# Side-chain changes in a nanobody against an Agrococcus FAD-binding protein

The target was an FAD-binding FR-type domain-containing protein from Agrococcus.

Target sequence: MAGPERVAAVAPRFIELEVLDNQQVSPHIRRVTLGGDEVSAMTPQGFDQWFRFFMRREGQEALRVPKSPSTWFPQYLAMREQHRPWIRNYTVRDFRLDAGELDIDIVCHEDPGPGAAWAMAAERGERAVLLDEGLLYNDDGLEGEILMVGDESVLPAVAGVCGSLEDDARGTVVLEIGHRDDIQEFRRPAGVDIRWVERGSLREGQAALEELRGMRMPEEFGYAYAAGEQQLATGARRHLVRDRGIDKRRITFTGYWKLGKAYVS

Starting nanobody, numbered sequentially along the chain: QVQLVESGGGLVQPGGSLRLSCAASGFSFRSSYMTWVRQAPGKGPEWIAVIYPDGTEERTDSTKGRFTISRDNAKNTLYLQMTSLKPEDTALYYCAKPEDDILLEFYRGPGTQVTVSS

Co-folded model of the target and the binder:
């Protein structure tokens, strides 16, 4: 039996947006604030709410997206190369419905992929489109402590989950980060501890996995969420199941990205 | 264990026809959408067509009217009917199914070679 099921988006549709602000919030993280008349059509769901994000490629006259939300990916594959947008998945970092604003955090390194390159170049008024996908996080009402493991790509999901948990929630978050200057502060239950782990010279995900393997598991384990680079997510799940005896039905695990994967399409 | 095995390729003259097959096993074929992709030497992959479980389909403009995708759910088999073949259709053709919708990855077969030459 697979882990917990995803939580569906509420009435998903293509939502047209424009860039309102673009801020470098730390050395390797840009926060893009998006807005527009259609933002109110997106229902805030908290936690790790995520979406498909469609961006114009450099040189294109306009951003074009598939016609149907339910069949967007096959339609995207059939689009002519000159009209095909960049697509990346991002997590809601903050959603200010009253102001009609949505923030996303994009990790930007010196040799950026298409999403990071877009973030580094985007100015106020740049158009974008999102398709809401709901949540991957689903503790399914399980009692006990929460465990989250990830790298900096998972930071927005951790922030959203922490902001959505009940005040008396307890748990541990293991977050691998490449640079301590990219650490963020955000609201969380007092019982949720965040262990920031520096990557140093280790392979992506390895420092977080070493921290996880060495930590004491809570007596009342509830639910685990492992994400980020694919080997980090799968390695964390494997450790929890094989070495700690955790029921795989209590674990959500997801590769957000994969080390060594070329950026294509 | 997922398996996709293509067949039906070969050498054909310009203007000719071929029917490619993709035998599928190890997953719920009837519940999955399926695609055909081609890759010419030294070029990136080119998506040709997709077909949904209910039989509806989408096709790329570059092969418009000449290629038809279809499926037989009882036989777990995907097809690509190619007509009016041109030298530029020369490529390795393979079928694919979604593997990971977050990483946008597909599982693919080893492919079958189609060569269009006089």
């Amino acid at each position: 039996m697979a882990g917990p099921e995803r939580v569906a988006a509420v009435a998903p549709r293509f939502i047209e947006l424009e860039v309102l602000d673009n801020q470098q919030v730390s050395p390797h993280i840009r926060r893009v604030t998006l807005g527009g008349d259609e933002v109110s059509a997106m229902t805030p769901q908290g936690f790790d709410q995520w979406f498909r994000f469609f961006m114009r490629r450099e040189g294109q006259e306009a951003l074009r997206v598939p016609k149907s939300p339910s069949t967007w990916f096959p339609q995207y594959l059939a689009m002519r190369e000159q009209h095909r947008p960049w697509i990346r998945n991002y997590t809601v970092r903050d959603f200010r419905l009253d102001a009609g604003e949505l923030d996303i955090d994009i990790v930007c390194h010196e040799d950026p992929g298409p999403g990071a390159a877009w973030a580094m170049a985007a100015e106020r008024g740049e158009r974008a489109v999102l398709l809401d996908e709901g949540l991957l996080y689903n503790d399914d009402g399980l009692e006990g402590e929460i465990l989250m493991v990830g790298d900096e790509s998972v930071l927005p999901a951790v922030a959203g989950v922490c902001g959505s948990l009940e005040d008396d929630a307890r748990g541990t978050v293991v977050l691998e980060i490449g640079h301590r200057d990219d650490i963020q502060e955000f609201r969380r239950p007092a019982g949720v501890d965040i262990r920031w782990v520096e990557r140093g010279s280790l392979r992506e995900g390895q420092a977080a996995l070493e921290e996880l393997r060495g930590m004491r598991m809570p007596e009342e384990f509830g639910y685990a969420y492992a994400a980020g680079e694919q080997q980090l997510a799968t390695g964390a799940r494997r450790h929890l199941v094989r070495d700690r005896g955790i029921d795989k039905r209590r674990i959500t695990f997801t590769g957000y990205w994969k080390l060594g994967k070329a950026y294509v399409s | 264990q997922v398996q996709l095995v293509e067949s039906g390729g070969g050498l054909v003259q310009p203007g000719g026809s071929l029917r490619l097959s993709c035998a599928a096993s190890g997953f719920s074929f009837r519940s999955s959408y399926m695609t055909w992709v081609r890759q010419a030497p030294g070029k990136g992959p080119e998506w040709i067509a997709v077909i949904y479980p209910d039989g509806t389909e989408e096709r790329t403009d570059s092969t418009k009217g000449r290629f038809t995708i279809s499926r037989d759910n009882a036989k777990n088999t995907l097809y690509l009917q190619m007509t009016s073949l041109k030298p530029e259709d020369t490529a390795l053709y393979y079928c694919a199914k979604p593997e990971d919708d977050i990483l946008l990855e597909f599982y693919r077969g080893p492919g079958t070679q189609v060569t269009v030459s006089s």

Every statement about binding was inferred from predicted structures, and nothing was measured experimentally.

## The CDR3 loop

The first mutant combined D100S, D101E and I102L in the binder's CDR3, and scored below the starting design. Originally, Asp101 formed salt bridges with target Arg6 and Arg52, Ile102 lay against target Arg6, Trp50, Leu136 and Thr254, and Asp100 had no consistent partner. The mutant could not be placed reliably on the target, and the responsible change could not be singled out.

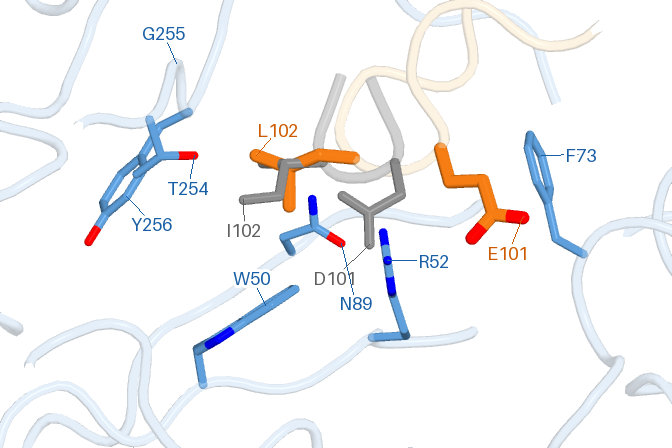
Binder changes I102L and D101E near target Trp50, Arg52 and Thr254, with old side chains in gray, new ones in orange and target residues in blue. Only one of the repeated predictions is pictured each time, with dashes for its possible hydrogen bonds; the text follows the consensus of the predictions, so the two can differ.

F106L improved predicted binding and was carried forward. Binder Phe106 had touched Phe73 and Leu77 on a target helix, whereas the smaller leucine touched only Phe73, and binder Leu103 lost its contact with target Gly255. These losses did not explain the improvement.

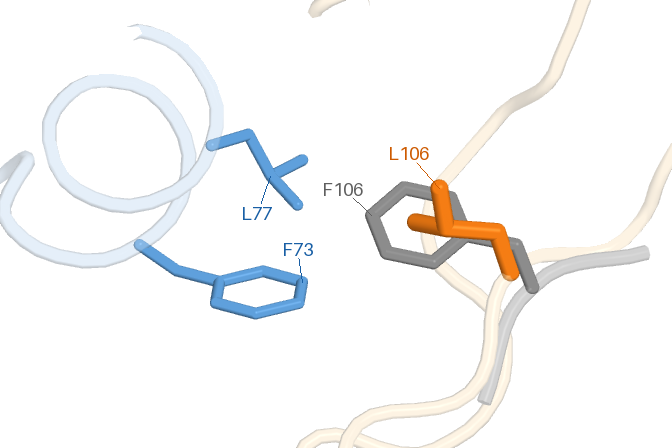
Binder change F106L beside target Phe73 and Leu77.

L103T scored far below the best design so far. Binder Leu103 had rested against target Trp257 and made a backbone hydrogen bond with target Lys261; threonine only grazed target Gly255, Tyr256, Tyr263 and Val264. A shorter, more polar side chain probably covered the tryptophan ring poorly, and a new backbone hydrogen bond between binder Ile102 and target Arg52 did not compensate.

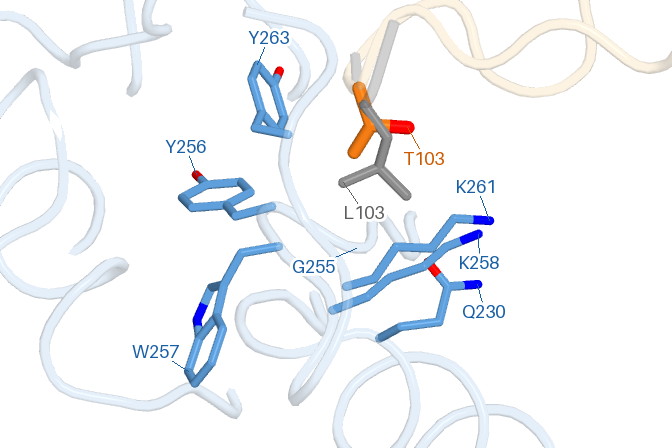
Binder change L103T near target Gly255, Trp257 and Lys261.

## CDR1 and CDR2 alongside the center of CDR3

Together, Y33F, Y52W and L103T were computed to be unfavorable. In CDR1, residue 33 shifted from target Pro74 to Phe73, while in CDR2, Trp52 kept target Pro74 but lost Thr71. Binder Thr103 again made only glancing contacts. The penalty was smaller than for L103T alone, so one or both aromatic changes may have partly offset it.

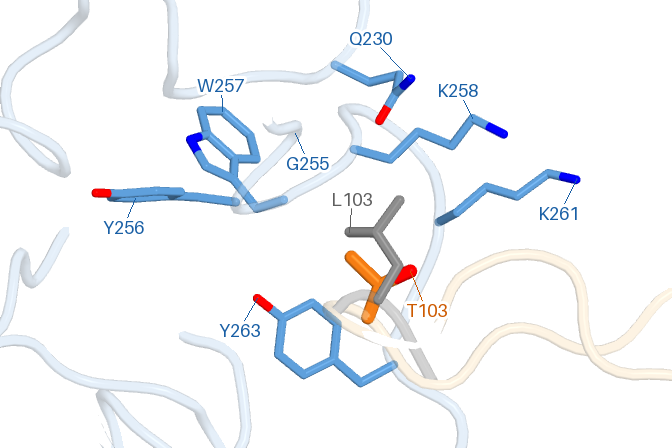
Binder change L103T with target Tyr256, Trp257 and Tyr263.

Predicted binding was greatly reduced by I102T. Binder Ile102 had fitted against target Arg6, Trp50 and Thr254, with a backbone hydrogen bond to target Asn89, and the mutant had no dependable binding orientation. Because threonine retains isoleucine's branching but is smaller and carries a hydroxyl, this site appeared to need nonpolar bulk.

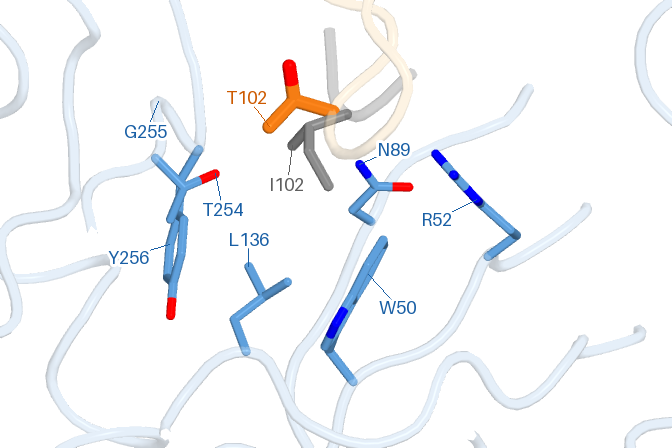
Binder change I102T among target Trp50, Asn89 and Thr254.

The mutant carrying V50F, E58R and I102L scored far below the best design so far. Binder Phe50 touched target Pro74 as valine had, but Arg58 gave up the contact that glutamate had made with target Gln75. Binder Leu102 retained target Trp50, Thr254 and the Asn89 hydrogen bond while losing Arg6. Either loss, or the added bulk at position 50, could have contributed.

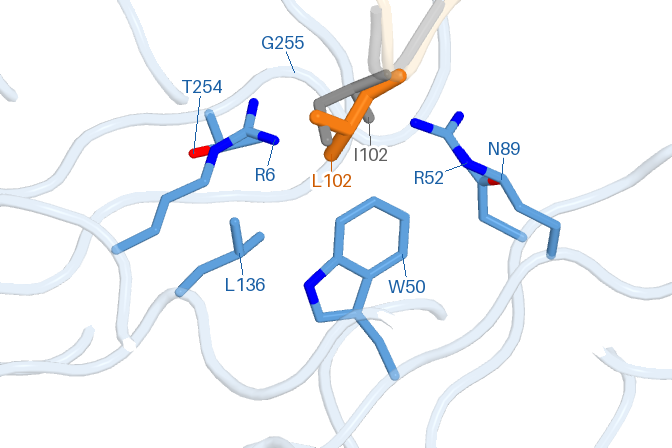
Binder change I102L among target Arg6, Trp50 and Thr254.

L103S was computed to be strongly unfavorable. Serine kept neither of leucine's contacts, with target Trp257 and Lys261. Its neighbors gained some contacts, but binder Asp101 lost its salt bridge to target Arg52, and binder Ile102 lost target Arg6 and Thr254. Leucine may therefore have helped to position the surrounding loop.

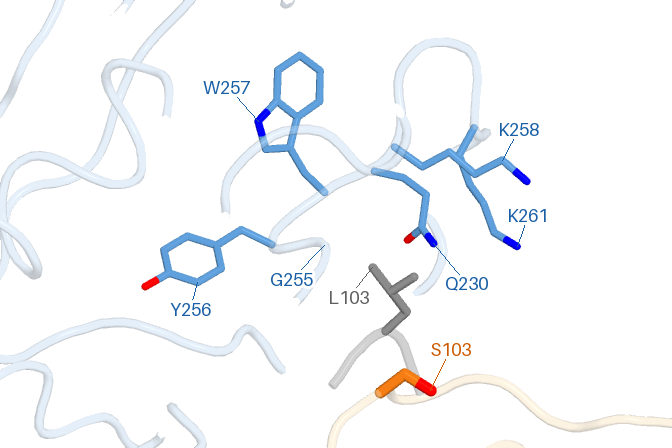
Binder change L103S near target Trp257, Lys258 and Lys261.

With Y52S, I102L and L103P, predicted binding was sharply reduced. Binder Tyr52 had covered target Thr71 and Pro74, while Ile102 and Leu103 had engaged target Trp50 and Trp257, respectively. The mutant's placement was too uncertain to assign contacts. Serine removes a broad ring, and proline restricts the backbone and removes its amide hydrogen, but the effects of the changes could not be separated.

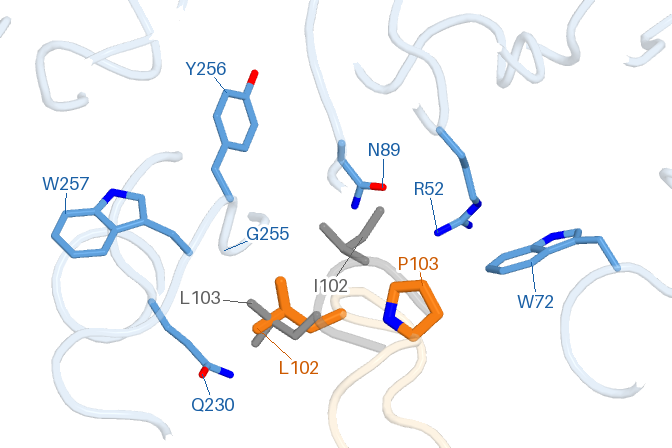
Binder changes I102L and L103P near target Arg52, Asn89 and Trp257.

The combination of Y33F, V50A and L103I scored below the best design so far. Binder Phe33 added target Phe73 to its Pro74 contact, and Ala50 still reached Pro74. Binder Ile103 stayed against target Trp257 and touched Lys258, but the hydrogen bond to Lys261 disappeared, as did the contact between binder Ile102 and target Arg6. Keeping position 103 hydrophobic was thus insufficient in this combination.

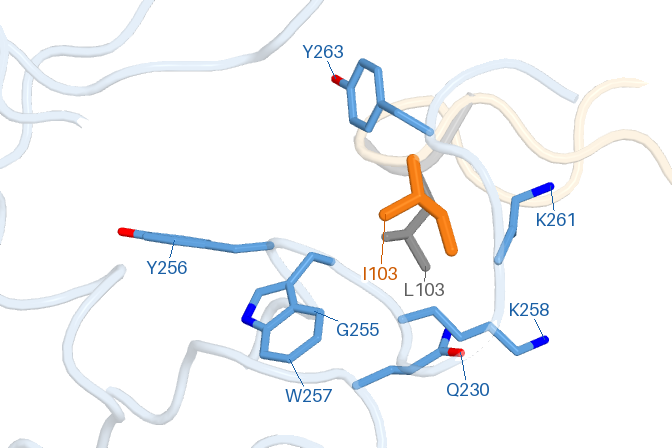
Binder change L103I beside target Trp257, Lys258 and Lys261.

## Charged and nonpolar contacts along CDR3

D101N greatly reduced predicted binding. Binder Asp101 had paired with target Arg6 and Arg52 and made a backbone hydrogen bond to the latter; with asparagine, no well-defined complex emerged. Since the two side chains are nearly the same size, the negative charge was probably what mattered.

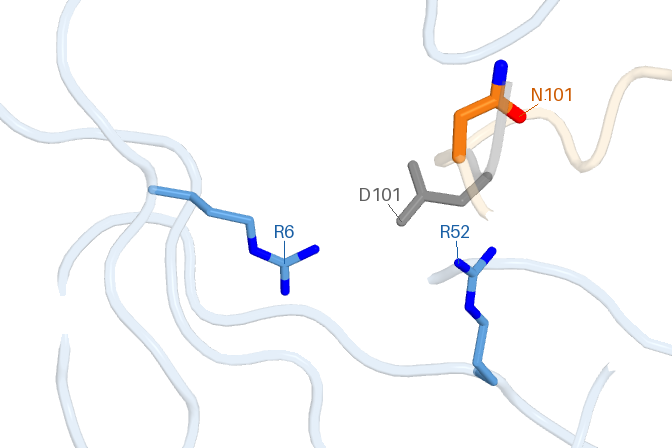
Binder change D101N beside target Arg6 and Arg52.

S32Y, L103T and the reversion L106F were jointly computed to be very unfavorable. Binder residue 32 had no stable target contact in either form, and residue 106 remained on target Phe73. Binder Thr103 lost target Trp257, and the salt bridge from binder Asp101 to target Arg52 was lost too. The result was consistent with that of L103T alone.

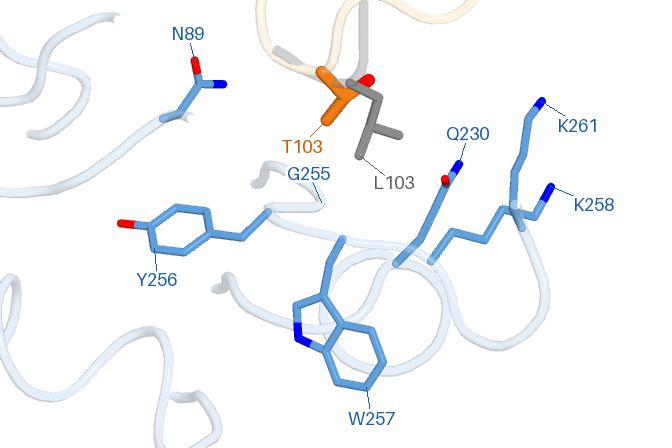
Binder change L103T near target Asn89, Gly255 and Trp257.

A mutant with E58S, L104W and L106V scored far below the best design so far. Beforehand, binder Glu58 had touched target Gln75, Leu104 had lain against target Trp72 and Phe73, and Leu106 had shared Phe73. No trustworthy arrangement was obtained afterward. Crowding by tryptophan was one possible cause, although the other two side chains had also been shortened.

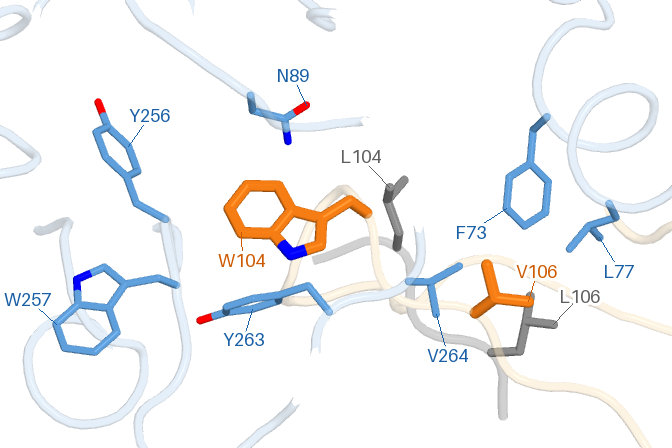
Binder changes L104W and L106V near target Phe73, Leu77 and Asn89.

Predicted binding was much reduced by S31K, L103N and L106F. Binder residue 31 made no lasting contact before or after, and Phe106 regained target Leu77. Binder Asn103 formed a hydrogen bond to the backbone of target Gly255 in place of leucine's contacts, while binder Asp101 lost its salt bridge to target Arg52. The new polar bond seemed a poor substitute for covering target Trp257.

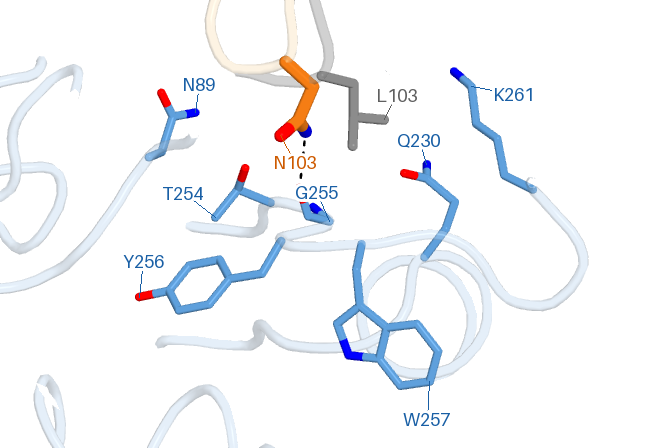
Binder change L103N near target Thr254, Gly255 and Trp257.

## CDR2 and CDR3 around the target helix

The mutant combining S31K, Y52L and E58F scored far above the best design so far, and all three changes were carried forward with F106L. Binder Lys31 had no consistent partner, and Leu52 preserved tyrosine's contacts with target Thr71 and Pro74. Whereas binder Glu58 had reached only target Gln75, Phe58 spread across Thr71, Pro74 and Gln75. Binder Val50 also gained target Leu77, although Leu106 left target Phe73. Broader nonpolar coverage of the helix was a plausible explanation, but none of these changes was tested alone.

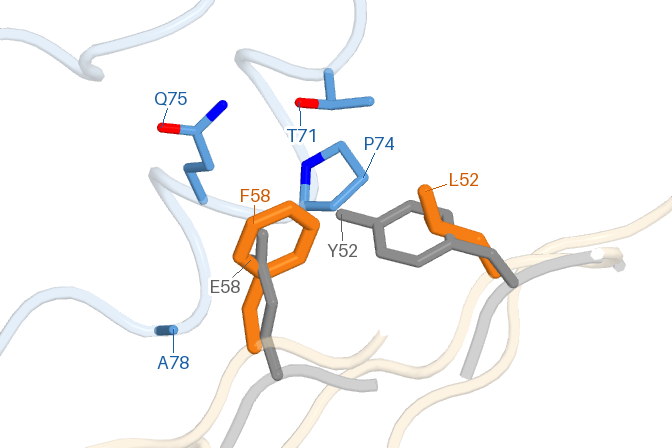
Binder changes E58F and Y52L beside target Thr71, Pro74 and Gln75.

Introducing F58Y, R59Y and L104F was computed to be strongly unfavorable. Binder Tyr58 retained only target Gln75, residue 59 still merely brushed target Ala78, and Val50 lost target Leu77. Binder Phe104 added target Ile87 and Asn89 to leucine's contacts. Reduced coverage of the helix, or excess bulk at position 104, may have outweighed those additions.

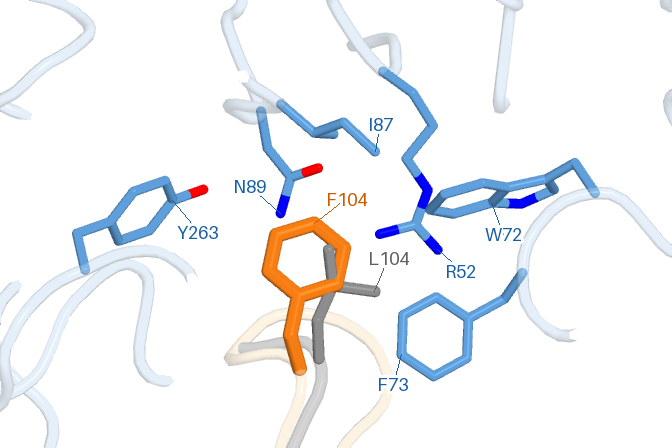
Binder change L104F among target Trp72, Phe73, Ile87 and Asn89.

L52M, D101E and L104W together left predicted binding greatly reduced. Binder Met52 kept target Thr71 and Pro74, but Glu101 lost both salt bridges, retaining only the backbone hydrogen bond to target Arg52. Binder Trp104 reached additional target residues, including Arg52, Ile87 and Tyr263, while binder Ile102 lost target Arg6 and Thr254. The longer acid, the larger ring or both may have displaced the loop.

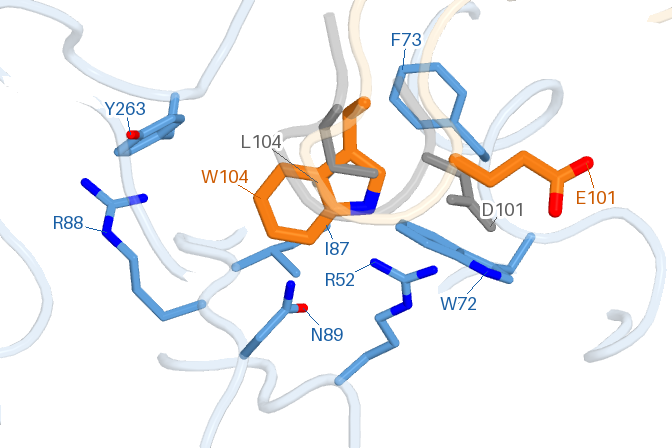
Binder changes L104W and D101E near target Arg52, Trp72, Phe73 and Ile87.

## The interface as a whole

The best design overall carried S31K, Y52L, E58F and F106L. It scored far above the starting nanobody, and its interface was predicted with confidence.

Final sequence: QVQLVESGGGLVQPGGSLRLSCAASGFSFRKSYMTWVRQAPGKGPEWIAVILPDGTEFRTDSTKGRFTISRDNAKNTLYLQMTSLKPEDTALYYCAKPEDDILLELYRGPGTQVTVSS

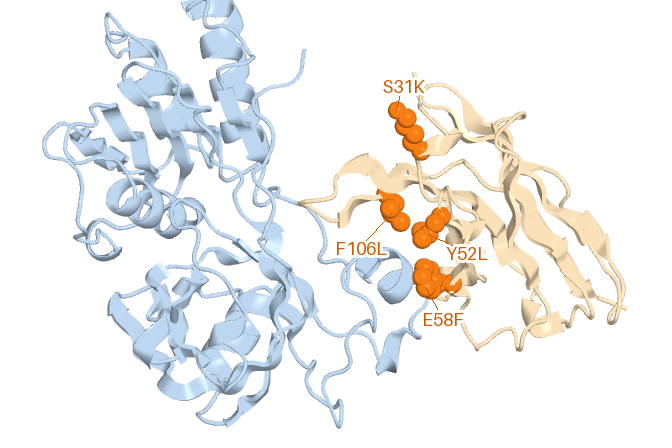
The final complex, with the target in pale blue, the binder in pale orange and the side chains changed from the start as orange spheres.

The predictions favored a CDR3 with aspartate at 101 to pair with target Arg6 and Arg52, isoleucine at 102 against target Trp50 and Thr254, and leucine at 103 against target Trp257. Single changes supported each of these preferences. Leucine was also preferred to phenylalanine at 106, for reasons the contacts left unclear. Binder Glu105 formed salt bridges with target Lys258 and Lys261, and framework Asp61 with target Arg80, though neither position was varied.

Around the target helix, the predictions favored nonpolar coverage, with binder Leu52 and Phe58 over target Thr71 and Pro74, supported by binder Tyr33, Trp47 and Val50, and with binder Leu104 against target Trp72 and Phe73. They argued most clearly against neutralizing position 101 or placing small polar residues at 102 or 103. Glutamate at 101, leucine at 102 and aromatic residues at 104 also appeared only in lower-scoring mutants, although always alongside other changes.